The target was the peptidase C24 domain of the genome polyprotein of bovine enteric calicivirus NB.

Target sequence: GNNCDDIPLHPAVGPTTGGGYYVHIGNGVGVTLKHVASGEDVIKELGNDLVKIRTKHHKVGDPAMVVGDGMPVKFVTGHLVVDTRSESVVFDQTRLNVIRVKVPGLETRRGYCGLPYVNSAGQVVGLHQGSYGVGDKVITPITPEP

Starting minibinder sequence: SEEEEFERKADEAMRRAEEYVRRNPGAKPYDKKKVRAELLALMREIRRRGGSDEQIEAALALYFVRLFPYQ

Predicted complex (target, then binder):
């Protein structure tokens, strides 16, 4: 899973026991996808395949990402990140809220679930859900909680 | 026609599914006839509710990701 490349991950990103990643959002709390959170200490289900976990690798004072709004423009994997923009559509009345993003040339691998997509301010706005093909990715949006 | 467009989108998704299975030994089998029918039904339902082309594209991609969970 998380040892496929020798390139460092963002300091706020950590591995999940279920073979994916989480993003530390502060105070030892991570956000990740439910389907890669098996074996994690899930403290809250947010819906739309999102959960908050008590992390194993981050604590109060450790690096964290801010959750933001808006369009994803970069994907943070420890690879060279290609800036992208996409039109996205969300089913507001269903539990199928995803954003389809185009990131030309981007290949993803098994185990990439939970890696963050960020807006122009570097804030996390979505997590990698899967791939529909080279350069054609599906992400699960996150929005700031009130 | 819009139905012809839905057929083309379903065919493209099925092509991607076949390619995925070919490239990934151990991919779980799926019922091609059932999947194609479900994709068409999904697109029709989204449009019936006034959904956009972008919502249809996102739904197709999500369906595909759920069909082949990559773990």
């Amino acid at each position: 899973g998380n040892n496929c490349d020798d390139i460092p991950l963002h300091p706020a990103v950590g591995p999940t026991t279920g073979g994916g990643y989480y993003v530390h959002i502060g105070n030892g709390v991570g956000v990740t996808l439910k389907h890669v959170a098996s074996g994690e200490d899930v403290i809250k289900e947010l819906g739309n395949d999102l959960v908050k976990i008590r992390t194993k690798h981050h604590k109060v004072g450790d690096p964290a990402m801010v959750v933001g709004d808006g369009m994803p423009v970069k994907f943070v994997t420890g690879h060279l990140v290609v800036d992208t923009r996409s039109e996205s559509v969300v089913f507001d009345q269903t539990r199928l809220n995803v954003i389809r993003v185009k990131v030309p040339g981007l290949e993803t691998r098994r185990g990439y679930c939970g890696l963050p997509y960020v807006n122009s301010a570097g804030q996390v706005v979505g997590l990698h859900q899967g791939s529909y093909g080279v350069g054609d990715k599906v992400i699960t949006p996150i929005t700031p909680e009130p | 026609s819009e139905e012809e467009e839905f057929e083309r989108k379903a065919d493209e998704a099925m092509r991607r599914a076949e390619e995925y299975v070919r490239r990934n030994p151990g991919a779980k089998p799926y019922d091609k006839k059932k999947v194609r029918a479900e994709l068409l039904a999904l697109m029709r339902e989204i449009r019936r509710r006034g959904g956009s082309d972008e919502q249809i594209e996102a739904a197709l991609a999500l369906y595909f990701v759920r069909l082949f969970p990559y773990q």

However plausible, the structures and binding effects described here were predicted, not measured.

The first variant combined Q55E, in the binder's third helix, with Y70S, in a loop. The starting design had no dependable placement on the target, so neither original residue had assignable contacts. The variant was probably inferior by the score and was set aside. Its placement was also uncertain, leaving the result unexplained.

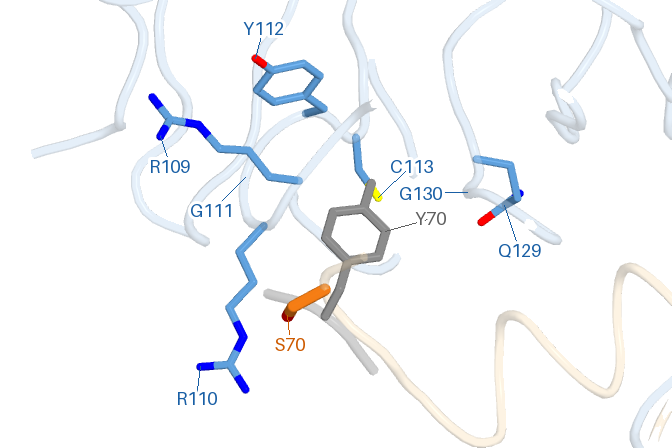
Y70S is shown with target R110, G111 and C113, with the old side chain gray, the new one orange and target residues blue. Only one of the repeated predictions is pictured each time, with dashes for its possible hydrogen bonds; the text follows the consensus of the predictions, so the two can differ.

The loop swap S52L was then paired with V65S in helix 3, again without known starting contacts. This variant came out behind in the prediction and offered no reliable geometry to interpret, so the starting design remained the parent sequence.

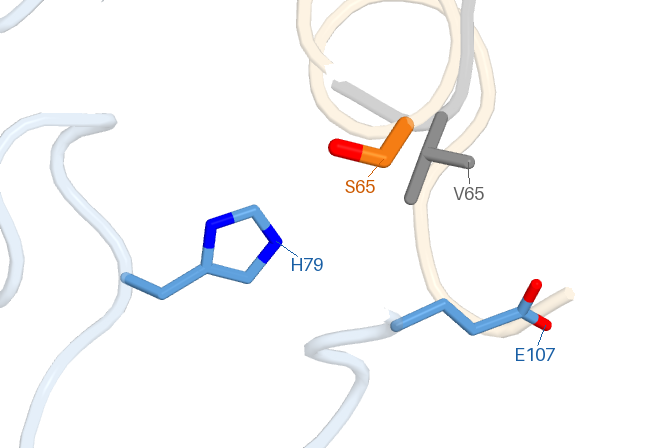
V65S is shown with target H79 and E107.

E54R and Y63F altered two more helix 3 residues with undefined partners. The modelled interaction got stronger, and both swaps were carried forward. In the now credible complex, R54 formed a salt bridge with target E87 and lay against target R85 despite their like charges, while F63 rested on target F91. Charge pairing and aromatic packing may both have helped, but neither was tested alone.

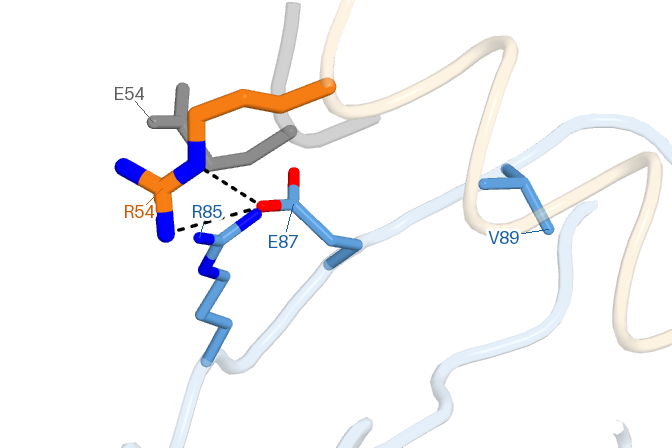
E54R is shown with target R85, E87 and V89.

R49K changed a helix 2 residue that grazed target V90, and A61E a helix 3 alanine lying against target R100 and Y132. The pair came out far behind in the prediction. No trustworthy placement remained, perhaps because a larger, charged side chain did not fit the alanine's space.

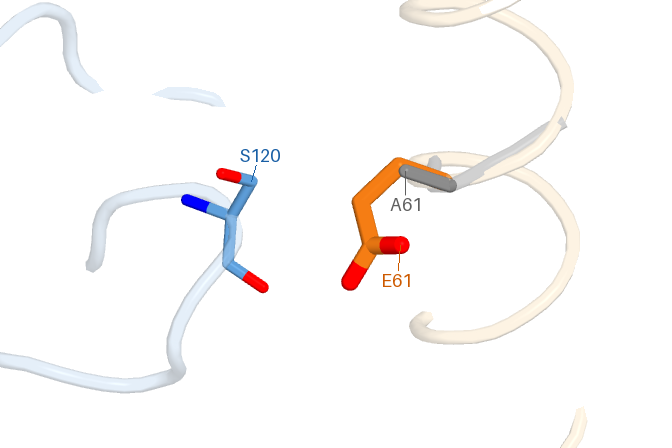
A61E is shown with target S120.

R16V and R54Q replaced two arginines. R16, in helix 1, had packed against target Y132, hydrogen-bonded to its backbone and paired with target D136, while R54 had paired with target E87. The modelled interaction got weaker. The binder's position became uncertain, possibly reflecting the loss of these salt bridges.

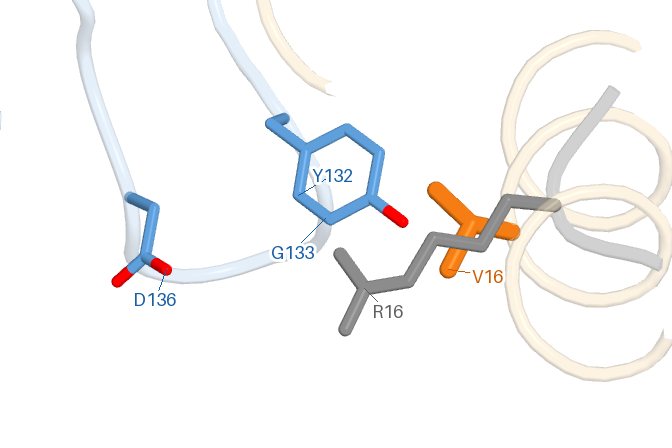
R16V is shown with target Y132, G133 and D136.

In helix 3, E57K accompanied L62V. The backbone of E57 had hydrogen-bonded to target R100, and L62 had nestled among target F91, L96 and V98. By the score, the variant was far inferior. Its contacts were unresolved, but valine may have been too short for that hydrophobic patch, and lysine may have repelled R100.

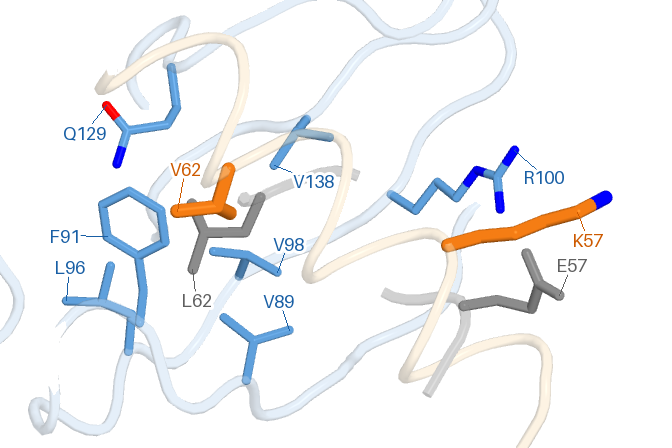
L62V and E57K are shown with target F91, L96, V98 and R100.

L62K changed the same leucine, while R66Y replaced an arginine that bridged to target D49 and leaned on target F91. The modelled interaction became much weaker. With no clear binding mode to inspect, a charge in the hydrophobic patch and the lost salt bridge were both plausible causes.

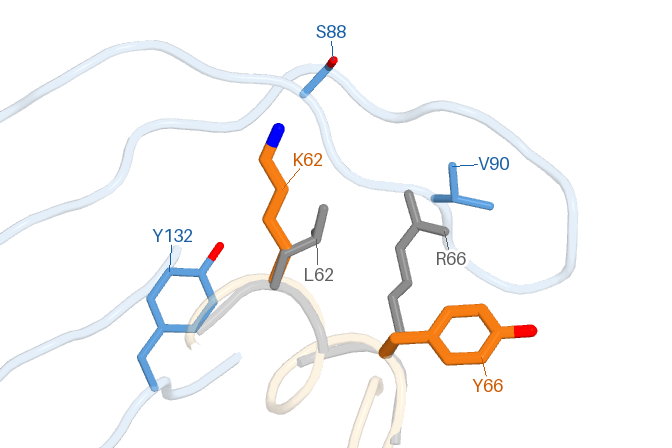
L62K and R66Y are shown with target S88, V90 and Y132.

A59I enlarged an alanine touching target V89, and L62I reshaped the leucine beside target F91. The prediction put this variant far behind the parent sequence. It could not be placed reliably, and the β-branched side chains may have fitted poorly despite being hydrophobic.

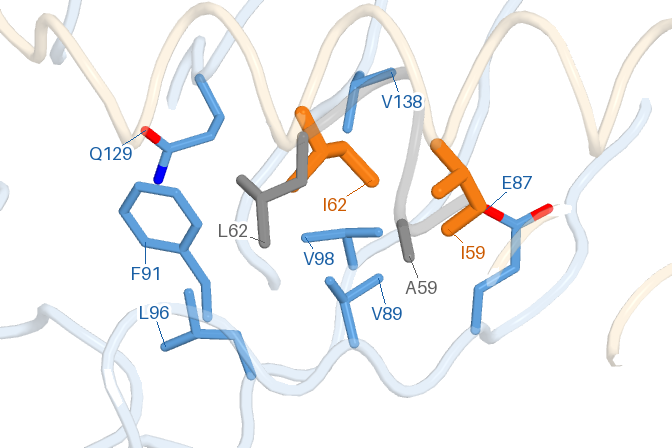
L62I and A59I are shown with target V89, F91, L96 and V98.

A13F and R16F introduced aromatic rings into helix 1, where A13 had only brushed target Y132 and R16 had engaged target Y132 and D136. The variant came out far ahead in the prediction and became the parent sequence. Both rings packed against Y132, and F16 also covered target G133 and V134. Elsewhere, binder R66 gained packing with target D49, while binder L62 and V65 lost contact with target V98 and S131, respectively. Together, the rings apparently more than repaid the loss of the arginine's polar bonds.

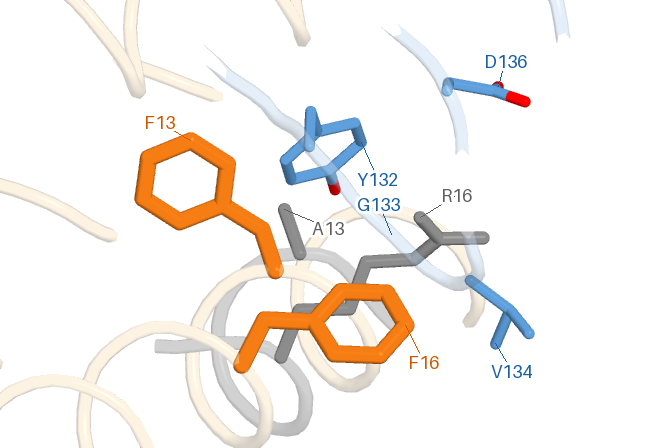
R16F and A13F are shown with target Y132, G133, V134 and D136.

Y70S was next made alone. The tyrosine had lain against target G18 and V36 and shared a backbone hydrogen bond with target G111. Slightly superior by the score, the swap was kept. Serine only skimmed target G111 and C113, while binder Q55 gained packing with target V89 and binder R66 lost it with target D49. The local contacts did not explain the gain. The earlier result with Y70S may have reflected Q55E or the different parent sequence.

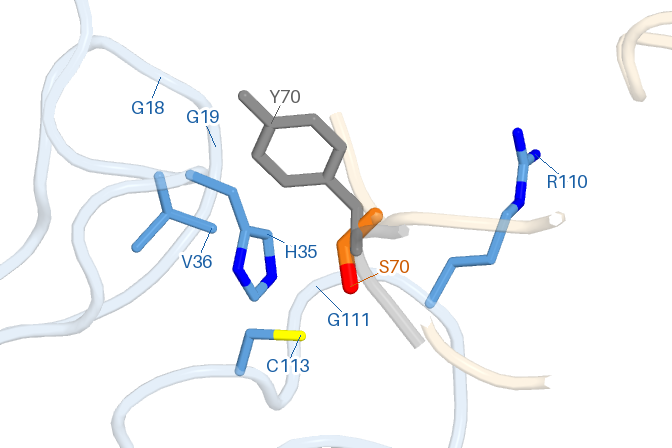
Y70S is shown with target G18, V36, G111 and C113.

A58E and L60V changed helix 3 residues that rested on target E87 and Y132, respectively. The modelled interaction got much weaker. No dependable complex emerged; the glutamate may have repelled E87, and valine may have fallen short of Y132.

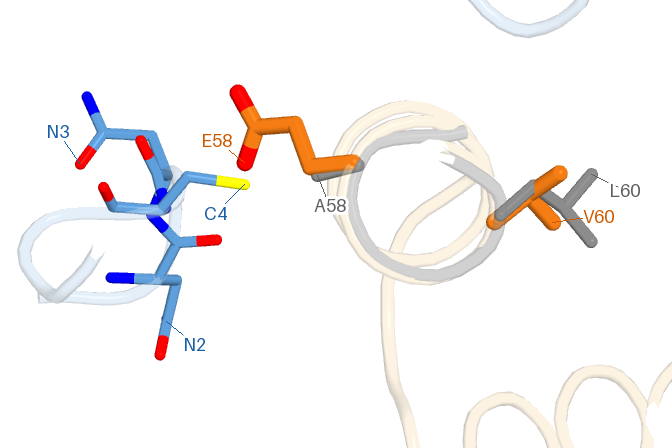
A58E and L60V are shown with target N2, N3 and C4.

F63M replaced the ring touching target F91, and V65H the valine seated against target Q129, G130 and V138. This pair was far inferior by the score. The new contacts were uncertain, although lost aromatic packing or a bulkier, more polar residue at position 65 could have been responsible.

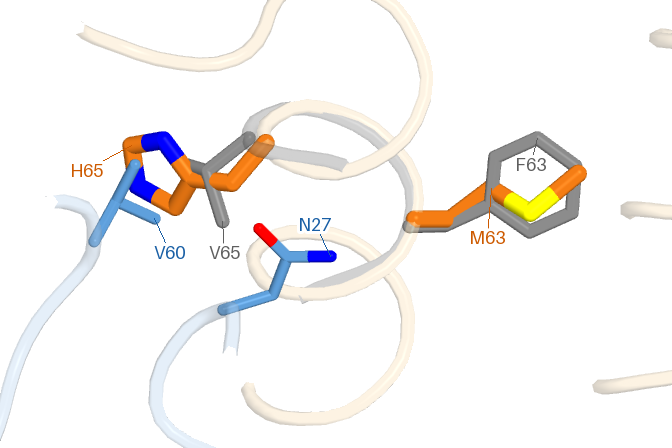
V65H and F63M are shown with target N27 and V60.

Q71M changed the binder's C-terminal residue, which had made only glancing contact with target R110. The variant came out far behind in the prediction. M71 formed backbone hydrogen bonds with target G111, Y112 and C113, and binder G26 and E57 gained polar contacts with target R110 and R100, respectively. However, binder F16 lost its packing with target V134, as did binder R54 with target R85 and E87. The binder may have shifted at the expense of more valuable contacts.

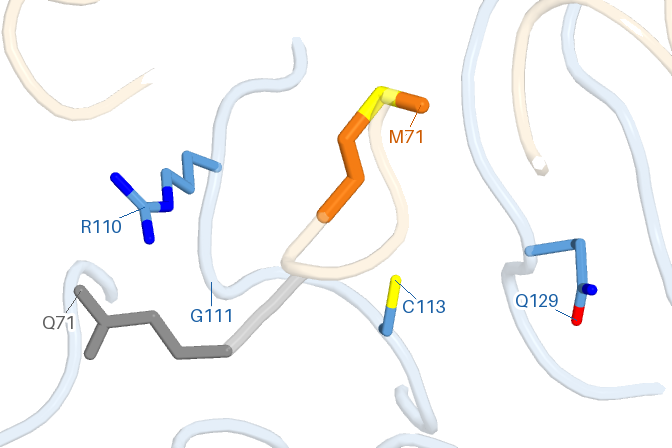
Q71M is shown with target R110, G111 and C113.

F16Q and R54S replaced the ring covering target Y132, G133 and V134 and the arginine lying along target R85 and E87. The modelled interaction was much weaker. Q16 still touched Y132 and hydrogen-bonded to the G133 backbone, and S54 hydrogen-bonded to target E87 and R100. Binder F13, Y20 and N24 also gained contacts, but Q55, A58 and A61 lost packing. The added hydrogen bonds seemingly could not replace the fit of the larger side chains.

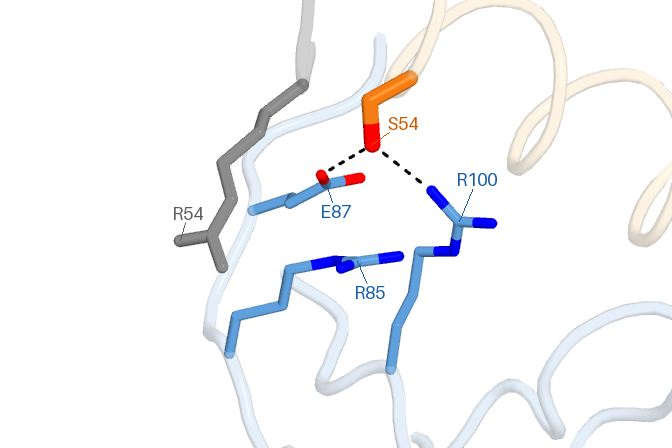
R54S is shown with target R85, E87 and R100.

The best design therefore carried A13F, R16F, E54R, Y63F and Y70S. It came out far ahead of the start in the prediction, with a moderately confident interface.

Final sequence: SEEEEFERKADEFMRFAEEYVRRNPGAKPYDKKKVRAELLALMREIRRRGGSDRQIEAALALFFVRLFPSQ

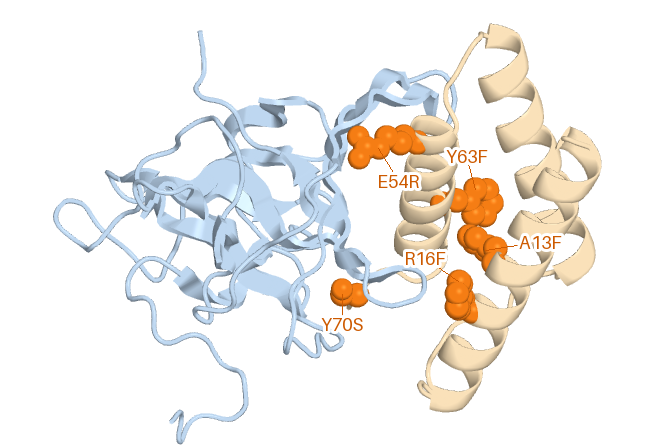
The final complex is shown with the target pale blue, the binder pale orange and side chains differing from the start as orange spheres.

Overall, the predictions favored a binder that enclosed target Y132 with aromatic residues at 13 and 16, supported by L60, A61 and F64. Along helix 3, they favored leucine at 62 against target F91, L96 and V98, phenylalanine at 63 beside F91, and a compact nonpolar residue at 65 against target Q129, G130 and V138. Arginine appeared to suit position 54 near target E87, small side chains suited 58, 59 and 61, and serine was slightly preferred at 70. Because most swaps were paired, these individual preferences remained largely inferences. The predictions disfavored variants that put charge at 58, 61 or 62, placed β-branched residues at 59, 60 or 62, or traded packing at 16 and 54 for additional hydrogen bonds.